Reading the interface between a minibinder and HmoA

The surface that this binder covers on the heme-degrading monooxygenase HmoA, from Micromonosporaceae, is formed mainly by two helical stretches. Methionine, valine and leucine side chains give it a hydrophobic patch, accompanied by charged and polar groups. The binder is a helical miniprotein of 89 residues. Every structure here is predicted, and every binding outcome is inferred from those models, not measured.

Target sequence: MITPYWTRPEPPYHVAIFTITPSGTDPEGYAAMNERMVALAESQPGYLGRESAVLPDGSDLVVIYYADAESIRSWKQHPEHLVAQQLGRQKWLARYRVEVAHVERAYEFAADSDAAEDRPGPS

Starting binder: SEEEELRARLAEKLKILREERRRFERAVEDFYENGGDKEVVKSAFFDMAAVAYVAMMLAKKLGLDEIFEYVYSMLIEMFKQKEEVEESN

Here is the predicted structure of the unmutated complex.
């Protein structure tokens, strides 16, 4: 079973990789803040996309794609994002890790969907 | 209806938000006038801000842009007030 991915840009670009463990406190507020932050980040210059997954321990792995390092710095300094960061540390997050990387090359493969009849797409 | 339920939730959150805003404003006043604890100001801000985000996203889902902008502007204004308190002495 193959889940569709959004189309990534051609390298080079930058990524910010977040590993986030929620505290469990105020899940309604956390979900609302997270939804707002996703929408706001999408409107920022240099935002290219994001992906996320839940890790086996319940932590979130989030990868955000940016055109350049300045876009990452600008987002980190956005006033509303600063509010969200402080709230996270005070209330919603038990821990987090952030890694910033430069993506020099990318490769991809997609099976021909027209060739699949009664089978899941090959991998 | 689903819209009626969302409107009821928003009304509830706005009521809580008004109460938390008053609590924050009193904490700020107490800090400046009576030497109150700036940690009380910080705690009050974070409690209010958490409710504000829920209200904003309910307003957005209902297409109530004026309410969204009202809550957003209040949040940013009070964040600035909290920052001023933290920078004091």
């Amino acid at each position: 079973m193959i889940t569709p991915y959004w189309t990534r840009p051609e390298p080079p670009y930058h990524v910010a990789i977040f590993t986030i463990t929620p505290s469990g406190t105020d899940p309604e507020g956390y979900a609302a803040m997270n939804e707002r932050m996703v929408a706001l980040a999408e409107s920022q210059p240099g935002y290219l996309g994001r992906e996320s997954a839940v890790l086996p321990d319940g932590s979130d792995l989030v990868v955000i794609y940016y055109a350049d390092a300045e876009s990452i710095r600008s987002w980190k300094q956005h006033p509303e994002h600063l509010v969200a960061q402080q709230l996270g540390r005070q209330k919603w997050l038990a821990r987090y890790r952030v890694e910033v990387a430069h993506v020099e090359r990318a490769y991809e493969f997609a099976a021909d969907s027209d060739a699949a009849e009664d089978r899941p797409g090959p991998s | 209806s689903e819209e009626e339920e969302l409107r009821a939730r928003l009304a509830e959150k706005l009521k809580i938000l008004r109460e938390e805003r008053r609590r924050f404003e009193r904490a700020v006043e107490d800090f400046y006038e009576n030497g109150g604890d700036k940690e009380v100001v910080k705690s009050a801000f974070f409690d209010m801000a958490a409710v504000a985000y829920v209200a904003m996203m309910l307003a957005k889902k209902l297409g109530l842009d004026e309410i969204f902008e009202y809550v957003y502007s209040m949040l940013i204004e009070m964040f600035k007030q909290k920052e001023e308190v933290e920078e004091s002495n």

Initially, the binder's first helix offers Arg9 and Lys13 to target Glu28. Its second helix lays Phe46, Tyr53 and Met57 across the site, and its third reaches target Arg36, Glu80, Val83 and Gln86. Each candidate is made from the running best and compared with it, and only improvements are carried forward.

As far as predicted binding goes, lysine in place of Phe68 is detrimental. On the binder's third helix, the phenylalanine rests against target Arg36, whereas lysine finds no stable partner, and binder Met57 loses its packing on target Glu35 and Arg36. A positive side chain is probably a poor neighbour for the arginine.

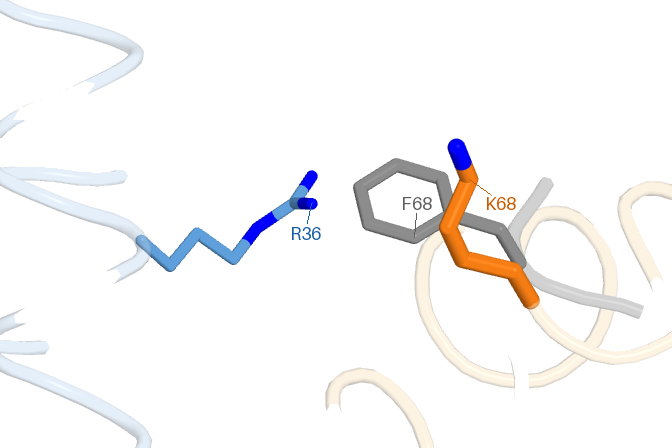
Lysine in place of Phe68 near target Arg36, with the old side chain gray, the new one orange and the target's residues blue. Each close-up shows one of several predicted models, with close polar atoms joined by dashes; the discussion ignores those that don't recur across predictions.

With phenylalanine in place of Tyr53, the modelled hold on the target is tighter. This second-helix ring keeps its contacts with target Met33, Arg36, Met37 and Leu87 and adds Ala32, Glu80, Val83 and Trp92. Removing the hydroxyl, which is costly to bury without a partner, plausibly lets it settle into the hydrophobic patch. This candidate becomes the running best.

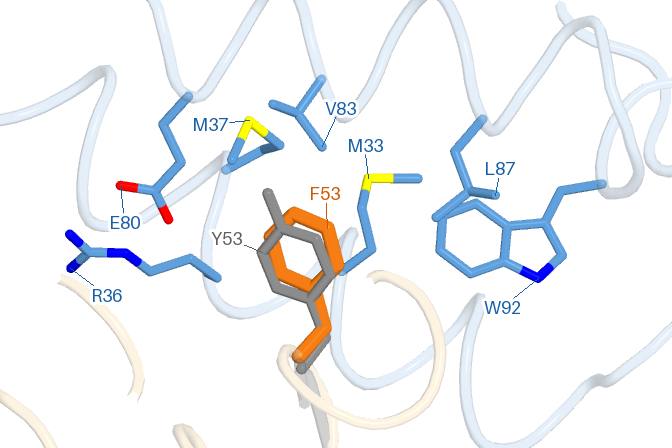
Phenylalanine in place of Tyr53, among target Met33, Arg36, Met37, Val83, Leu87 and Trp92.

When introduced into this binder, leucine in place of Phe79 greatly impairs predicted binding. The third-helix ring spans target Leu82, Val83 and Gln86, while leucine meets Pro79 and Val83. Binder Phe53 also loses target Trp92. The smaller, branched side chain seems unable to cover the same surface.

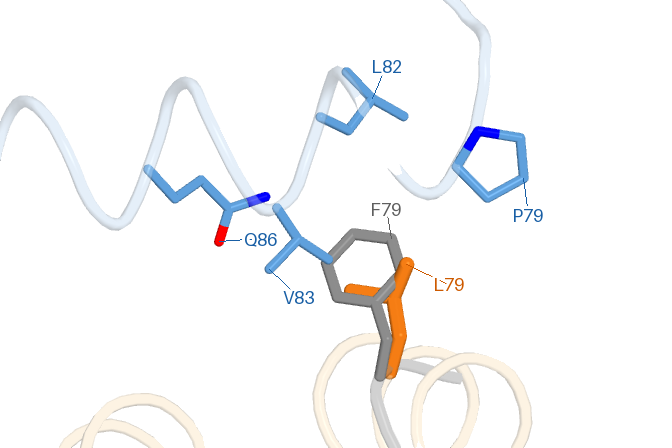
Leucine in place of Phe79, with target Pro79, Leu82, Val83 and Gln86.

The candidate with aspartate in place of Phe68 shows essentially unchanged computed binding. Packing against target Arg36 gives way to a salt bridge with it, while binder Phe53 and Met57 shed some contacts. Taken with the lysine result, this suggests that either a ring or a negative charge can partner the arginine. Phe68 stays.

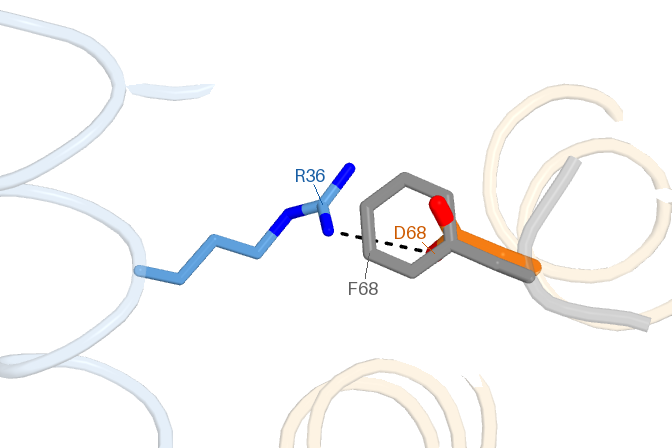
Aspartate in place of Phe68, beside target Arg36.

For predicted binding, arginine in place of Met57 is neutral. The second-helix methionine lies against target Ala32, Glu35 and Arg36. Arginine keeps Ala32 and Glu35, forming a salt bridge with the latter, but gives up Arg36, and binder Val54 loses target Ala32. The gain and losses may roughly cancel.

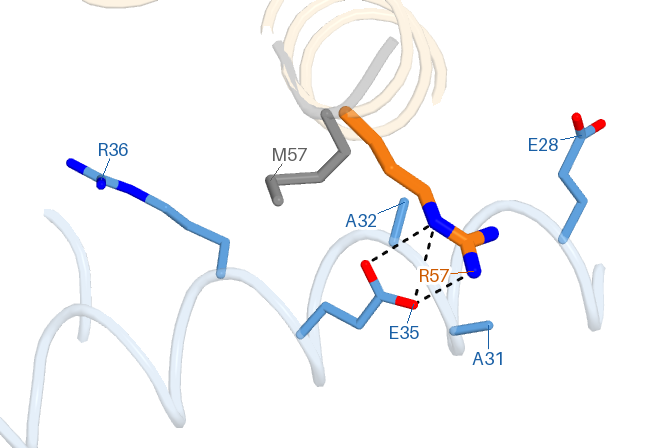
Arginine in place of Met57, with target Ala32, Glu35 and Arg36.

Putting glutamine in place of Lys82 loosens the modelled hold. The lysine hydrogen-bonds from the third helix to target Gln86, but glutamine makes no lasting contact, and binder Phe53 loses target Ala32 and Trp92. Although glutamine can form hydrogen bonds, it may lack the reach needed here.

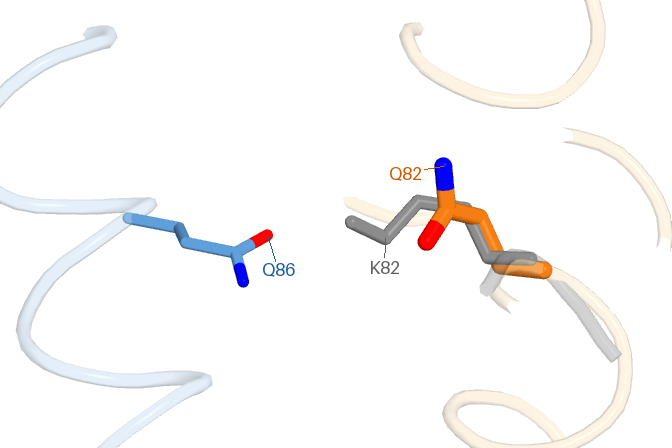
Glutamine in place of Lys82, near target Gln86.

Introducing arginine in place of Met56 improves predicted binding. The second-helix methionine leans on target Arg36, whereas arginine forms a salt bridge with target Glu80. It also brings its positive charge close to Arg36, but the attraction apparently outweighs both that repulsion and some lost packing at target Ala32 and Glu35. Arg56 joins Phe53 in the running best.

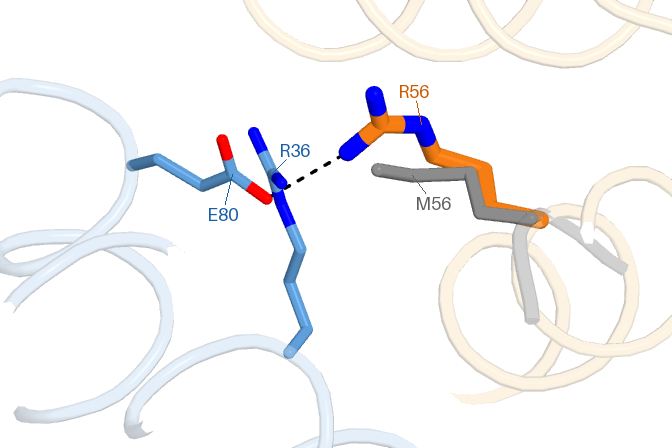
Arginine in place of Met56, with target Arg36 and Glu80.

The candidate with isoleucine in place of Ala50 and tyrosine in place of Glu83 shows far poorer predicted binding. Beforehand, the second-helix alanine grazes target Asp26, Leu87, Lys91 and Trp92, and the third-helix glutamate hydrogen-bonds to target Gln86. Afterwards, the binder cannot be placed reliably. Crowding or a lost hydrogen bond could be responsible, and the substitutions cannot be judged separately.

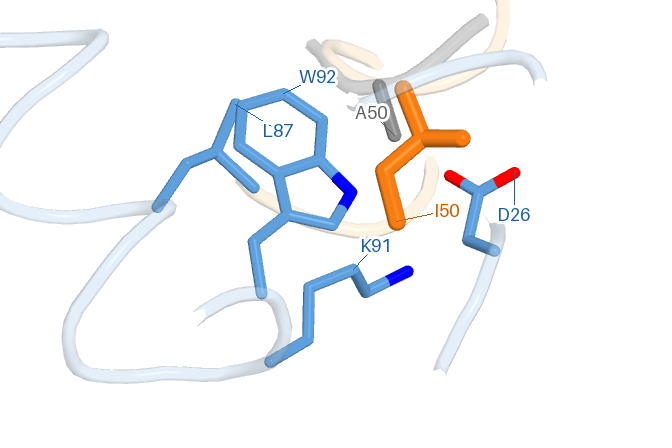
Isoleucine in place of Ala50, laid onto the earlier design's pose, with target Asp26, Leu87, Lys91 and Trp92.

In terms of computed binding, leucine in place of Phe46 is detrimental. Both side chains reach from the second helix to target Gln86, Leu87 and Gln90, so their partners do not explain the difference. The only clue is indirect: binder Phe79 loses its contact with target Gln86.

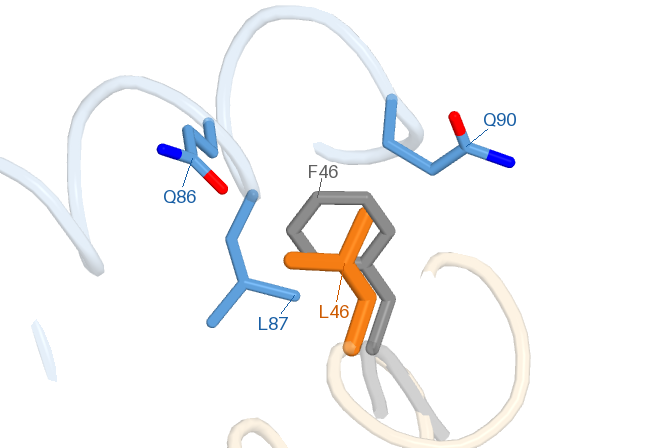
Leucine in place of Phe46, with target Gln86, Leu87 and Gln90.

With leucine in place of Lys13, the expected hold is far looser. The first-helix lysine forms a salt bridge with target Glu28, which leucine cannot do, and the candidate has no dependable bound arrangement. That charge pair may help to position the binder, with binder Arg9 apparently insufficient alone.

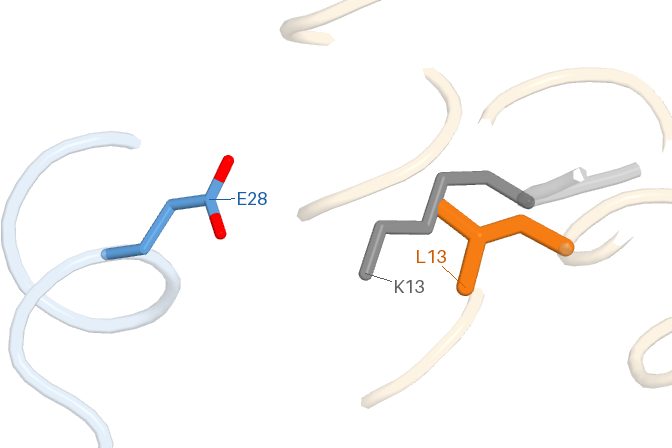
Leucine in place of Lys13, with target Glu28.

Once introduced, tyrosine in place of Ala49 severely impairs predicted binding. The alanine sits on the second helix directly against target Leu87. With tyrosine, the binder's placement is too uncertain to read contacts from. A likely explanation is that a large ring cannot fit where a methyl group already meets the target.

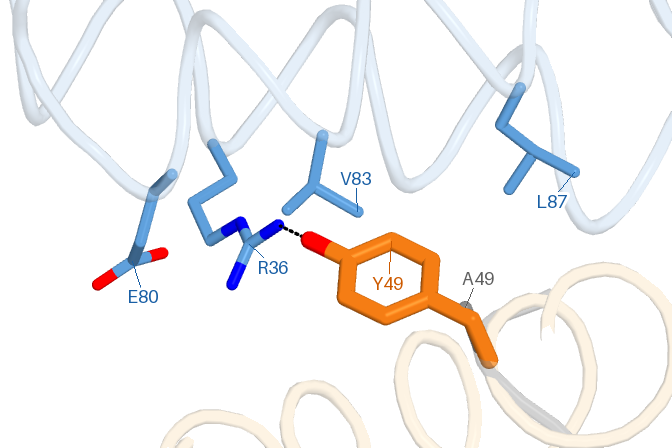
Tyrosine in place of Ala49, with target Arg36, Glu80, Val83 and Leu87.

The candidate with arginine in place of Lys61 and tyrosine in place of Lys80 shows better modelled binding. Neither lysine engages the target consistently. On the second helix, Arg61 now forms a salt bridge with target Glu35, while on the third, Tyr80 just brushes target Pro79. The salt bridge is an appealing explanation, but neither substitution is tested alone. Both enter the running best.

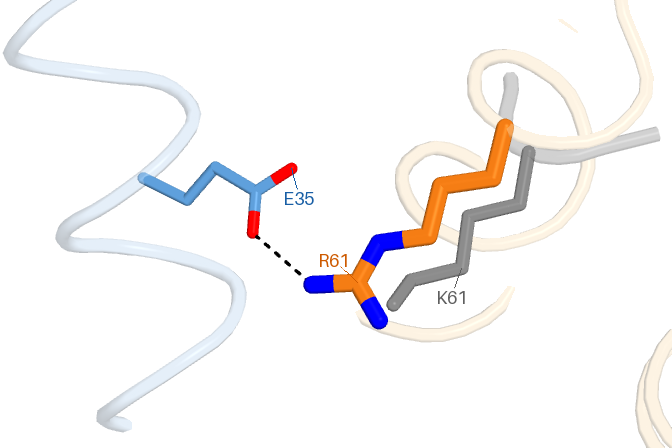
Arginine in place of Lys61, beside target Glu35.

For predicted binding in this new background, leucine in place of Phe46 is again detrimental. It still touches target Gln86, Leu87 and Gln90, but binder Phe53 and Leu75 lose target Val83, and binder Phe68 loses target Arg36. Both leucine candidates lose packing elsewhere, suggesting that the ring helps seat the wider interface.

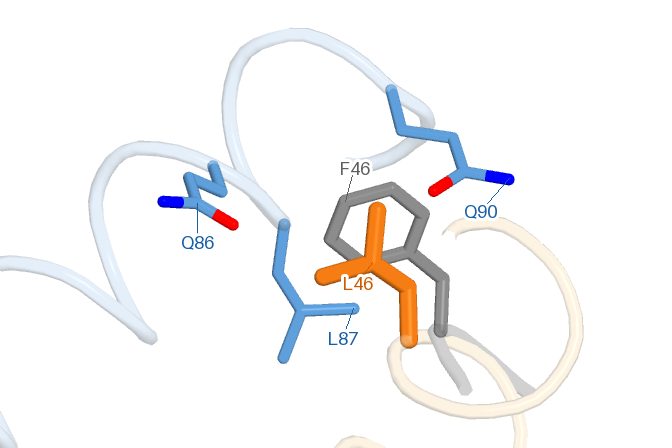
Leucine in place of Phe46, beside target Gln86, Leu87 and Gln90.

Putting glutamine in place of Met57 makes the computed hold looser. Methionine here contacts target Ala32 and Glu35, while glutamine touches Ala32 and Arg36 and hydrogen-bonds to Glu35. Binder Val54 also regains target Ala32. These contacts do not account for the decline, a reminder that an added hydrogen bond need not be a net gain.

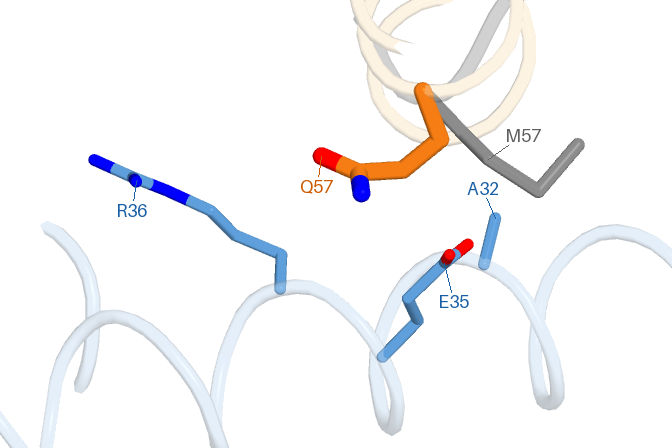
Glutamine in place of Met57, with target Ala32, Glu35 and Arg36.

Introduced together, methionine in place of Arg56 and lysine in place of Arg61 impair predicted binding. Restoring these original residues removes the salt bridges to target Glu80 and Glu35: methionine returns to target Arg36, and lysine only skims Glu35. Binder Asp47 also loses its bridge to target Lys91. This supports the arginines as a pair, without separating their contributions.

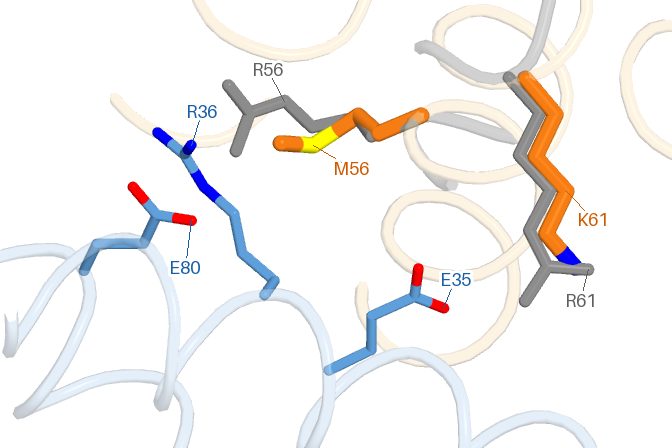
Methionine in place of Arg56 and lysine in place of Arg61, with target Glu35, Arg36 and Glu80.

The candidate with glutamine in place of Asp47 shows poorer modelled binding. The second-helix aspartate pairs with target Lys91, whereas uncharged glutamine has no persistent partner. With no other contacts changing, the lost salt bridge is the simplest explanation.

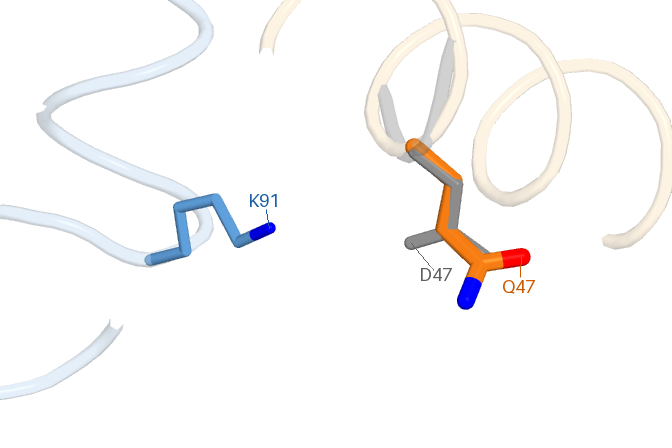
Glutamine in place of Asp47, near target Lys91.

As far as expected binding goes, serine in place of Phe53 with leucine in place of Lys82 is strongly detrimental. Serine keeps target Met33 and hydrogen-bonds to the backbone of target Gly29, but abandons Arg36, Met37, Val83, Ala84 and Leu87. Leucine loses the hydrogen bond to target Gln86, as does binder Glu83. Uncovering the hydrophobic patch is probably costly, though both substitutions may contribute.

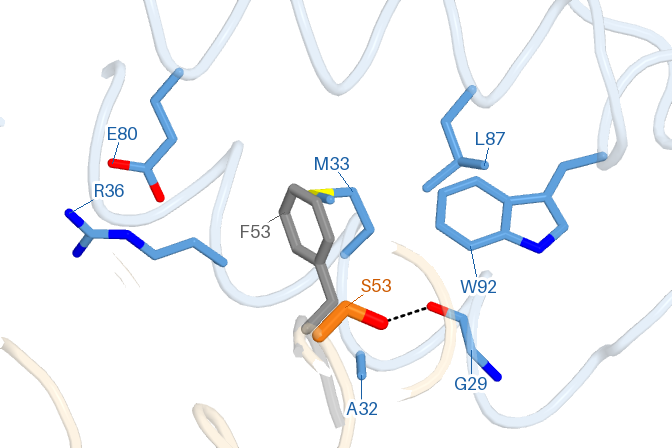
Serine in place of Phe53, with target Gly29, Met33, Arg36, Leu87 and Trp92.

With asparagine in place of Tyr72, the modelled hold is neither clearly tighter nor looser. The third-helix tyrosine lies against target Glu80, while asparagine makes only glancing contact with Glu80 and Arg36. Binder Ile76 picks up target Glu80 amid other packing shifts, perhaps compensating. The running best keeps Tyr72.

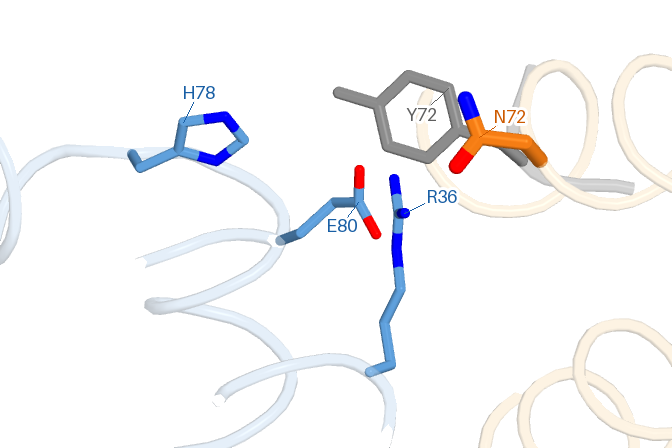
Asparagine in place of Tyr72, with target Arg36, His78 and Glu80.

The candidate with arginine in place of Val54 and lysine in place of Arg56 shows far poorer predicted binding. On the second helix, Arg54 trades valine's packing against target Glu28 for a salt bridge with Asp26, and Lys56 preserves the bridge to target Glu80. However, binder Lys13 and Asp47 lose their bridges to target Glu28 and Lys91. The new arginine may disturb those pairs, although its effect is not isolated.

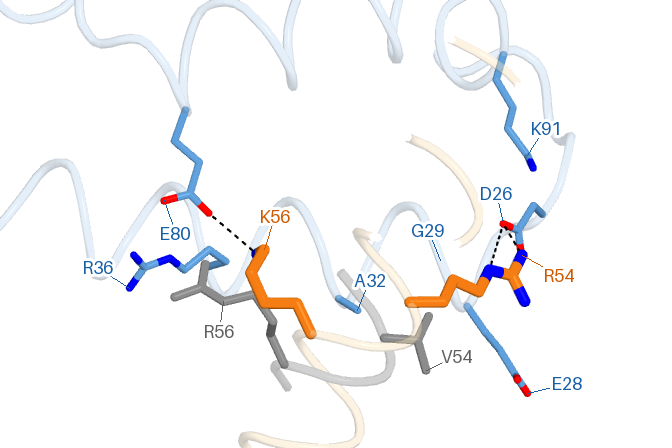
Arginine in place of Val54 and lysine in place of Arg56, with target Asp26, Glu28, Arg36, Glu80 and Lys91.

The best design overall carries Phe53, Arg56, Arg61 and Tyr80. It is predicted to bind far better than the starting binder, and its interface is modelled with confidence.

Final binder: SEEEELRARLAEKLKILREERRRFERAVEDFYENGGDKEVVKSAFFDMAAVAFVARMLAKRLGLDEIFEYVYSMLIEMFYQKEEVEESN

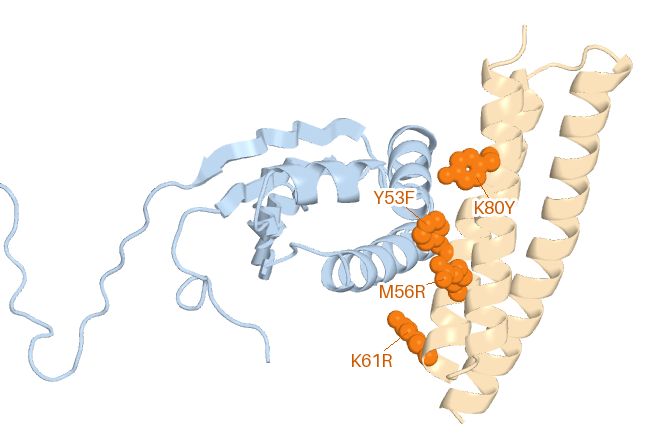
The final complex, with the target pale blue, the binder pale orange and side chains that differ from the start as orange spheres.

Against this target, the predictions favor a binder with an aromatic core: Phe53 on the patch around target Met33, Met37, Val83 and Leu87, supported by binder Phe46 and Phe79. Phenylalanine fares better than tyrosine at the first position and better than leucine at the other two.

Around that core, they favor matched charges and polar partners: binder Lys13 with target Glu28, binder Asp47 with target Lys91, binder Arg56 with target Glu80, binder Lys82 with target Gln86 and, less certainly, binder Arg61 with target Glu35. In the backgrounds tried, binder position 68 accepts phenylalanine or aspartate, position 57 methionine or arginine, and position 72 tyrosine or asparagine.

The predictions argue against breaking those pairings, against lysine at binder position 68 or glutamine at 57, and against a bulky ring at 49. Keeping binder Ala50 and Val54 small also looks prudent, though that evidence comes only from paired substitutions.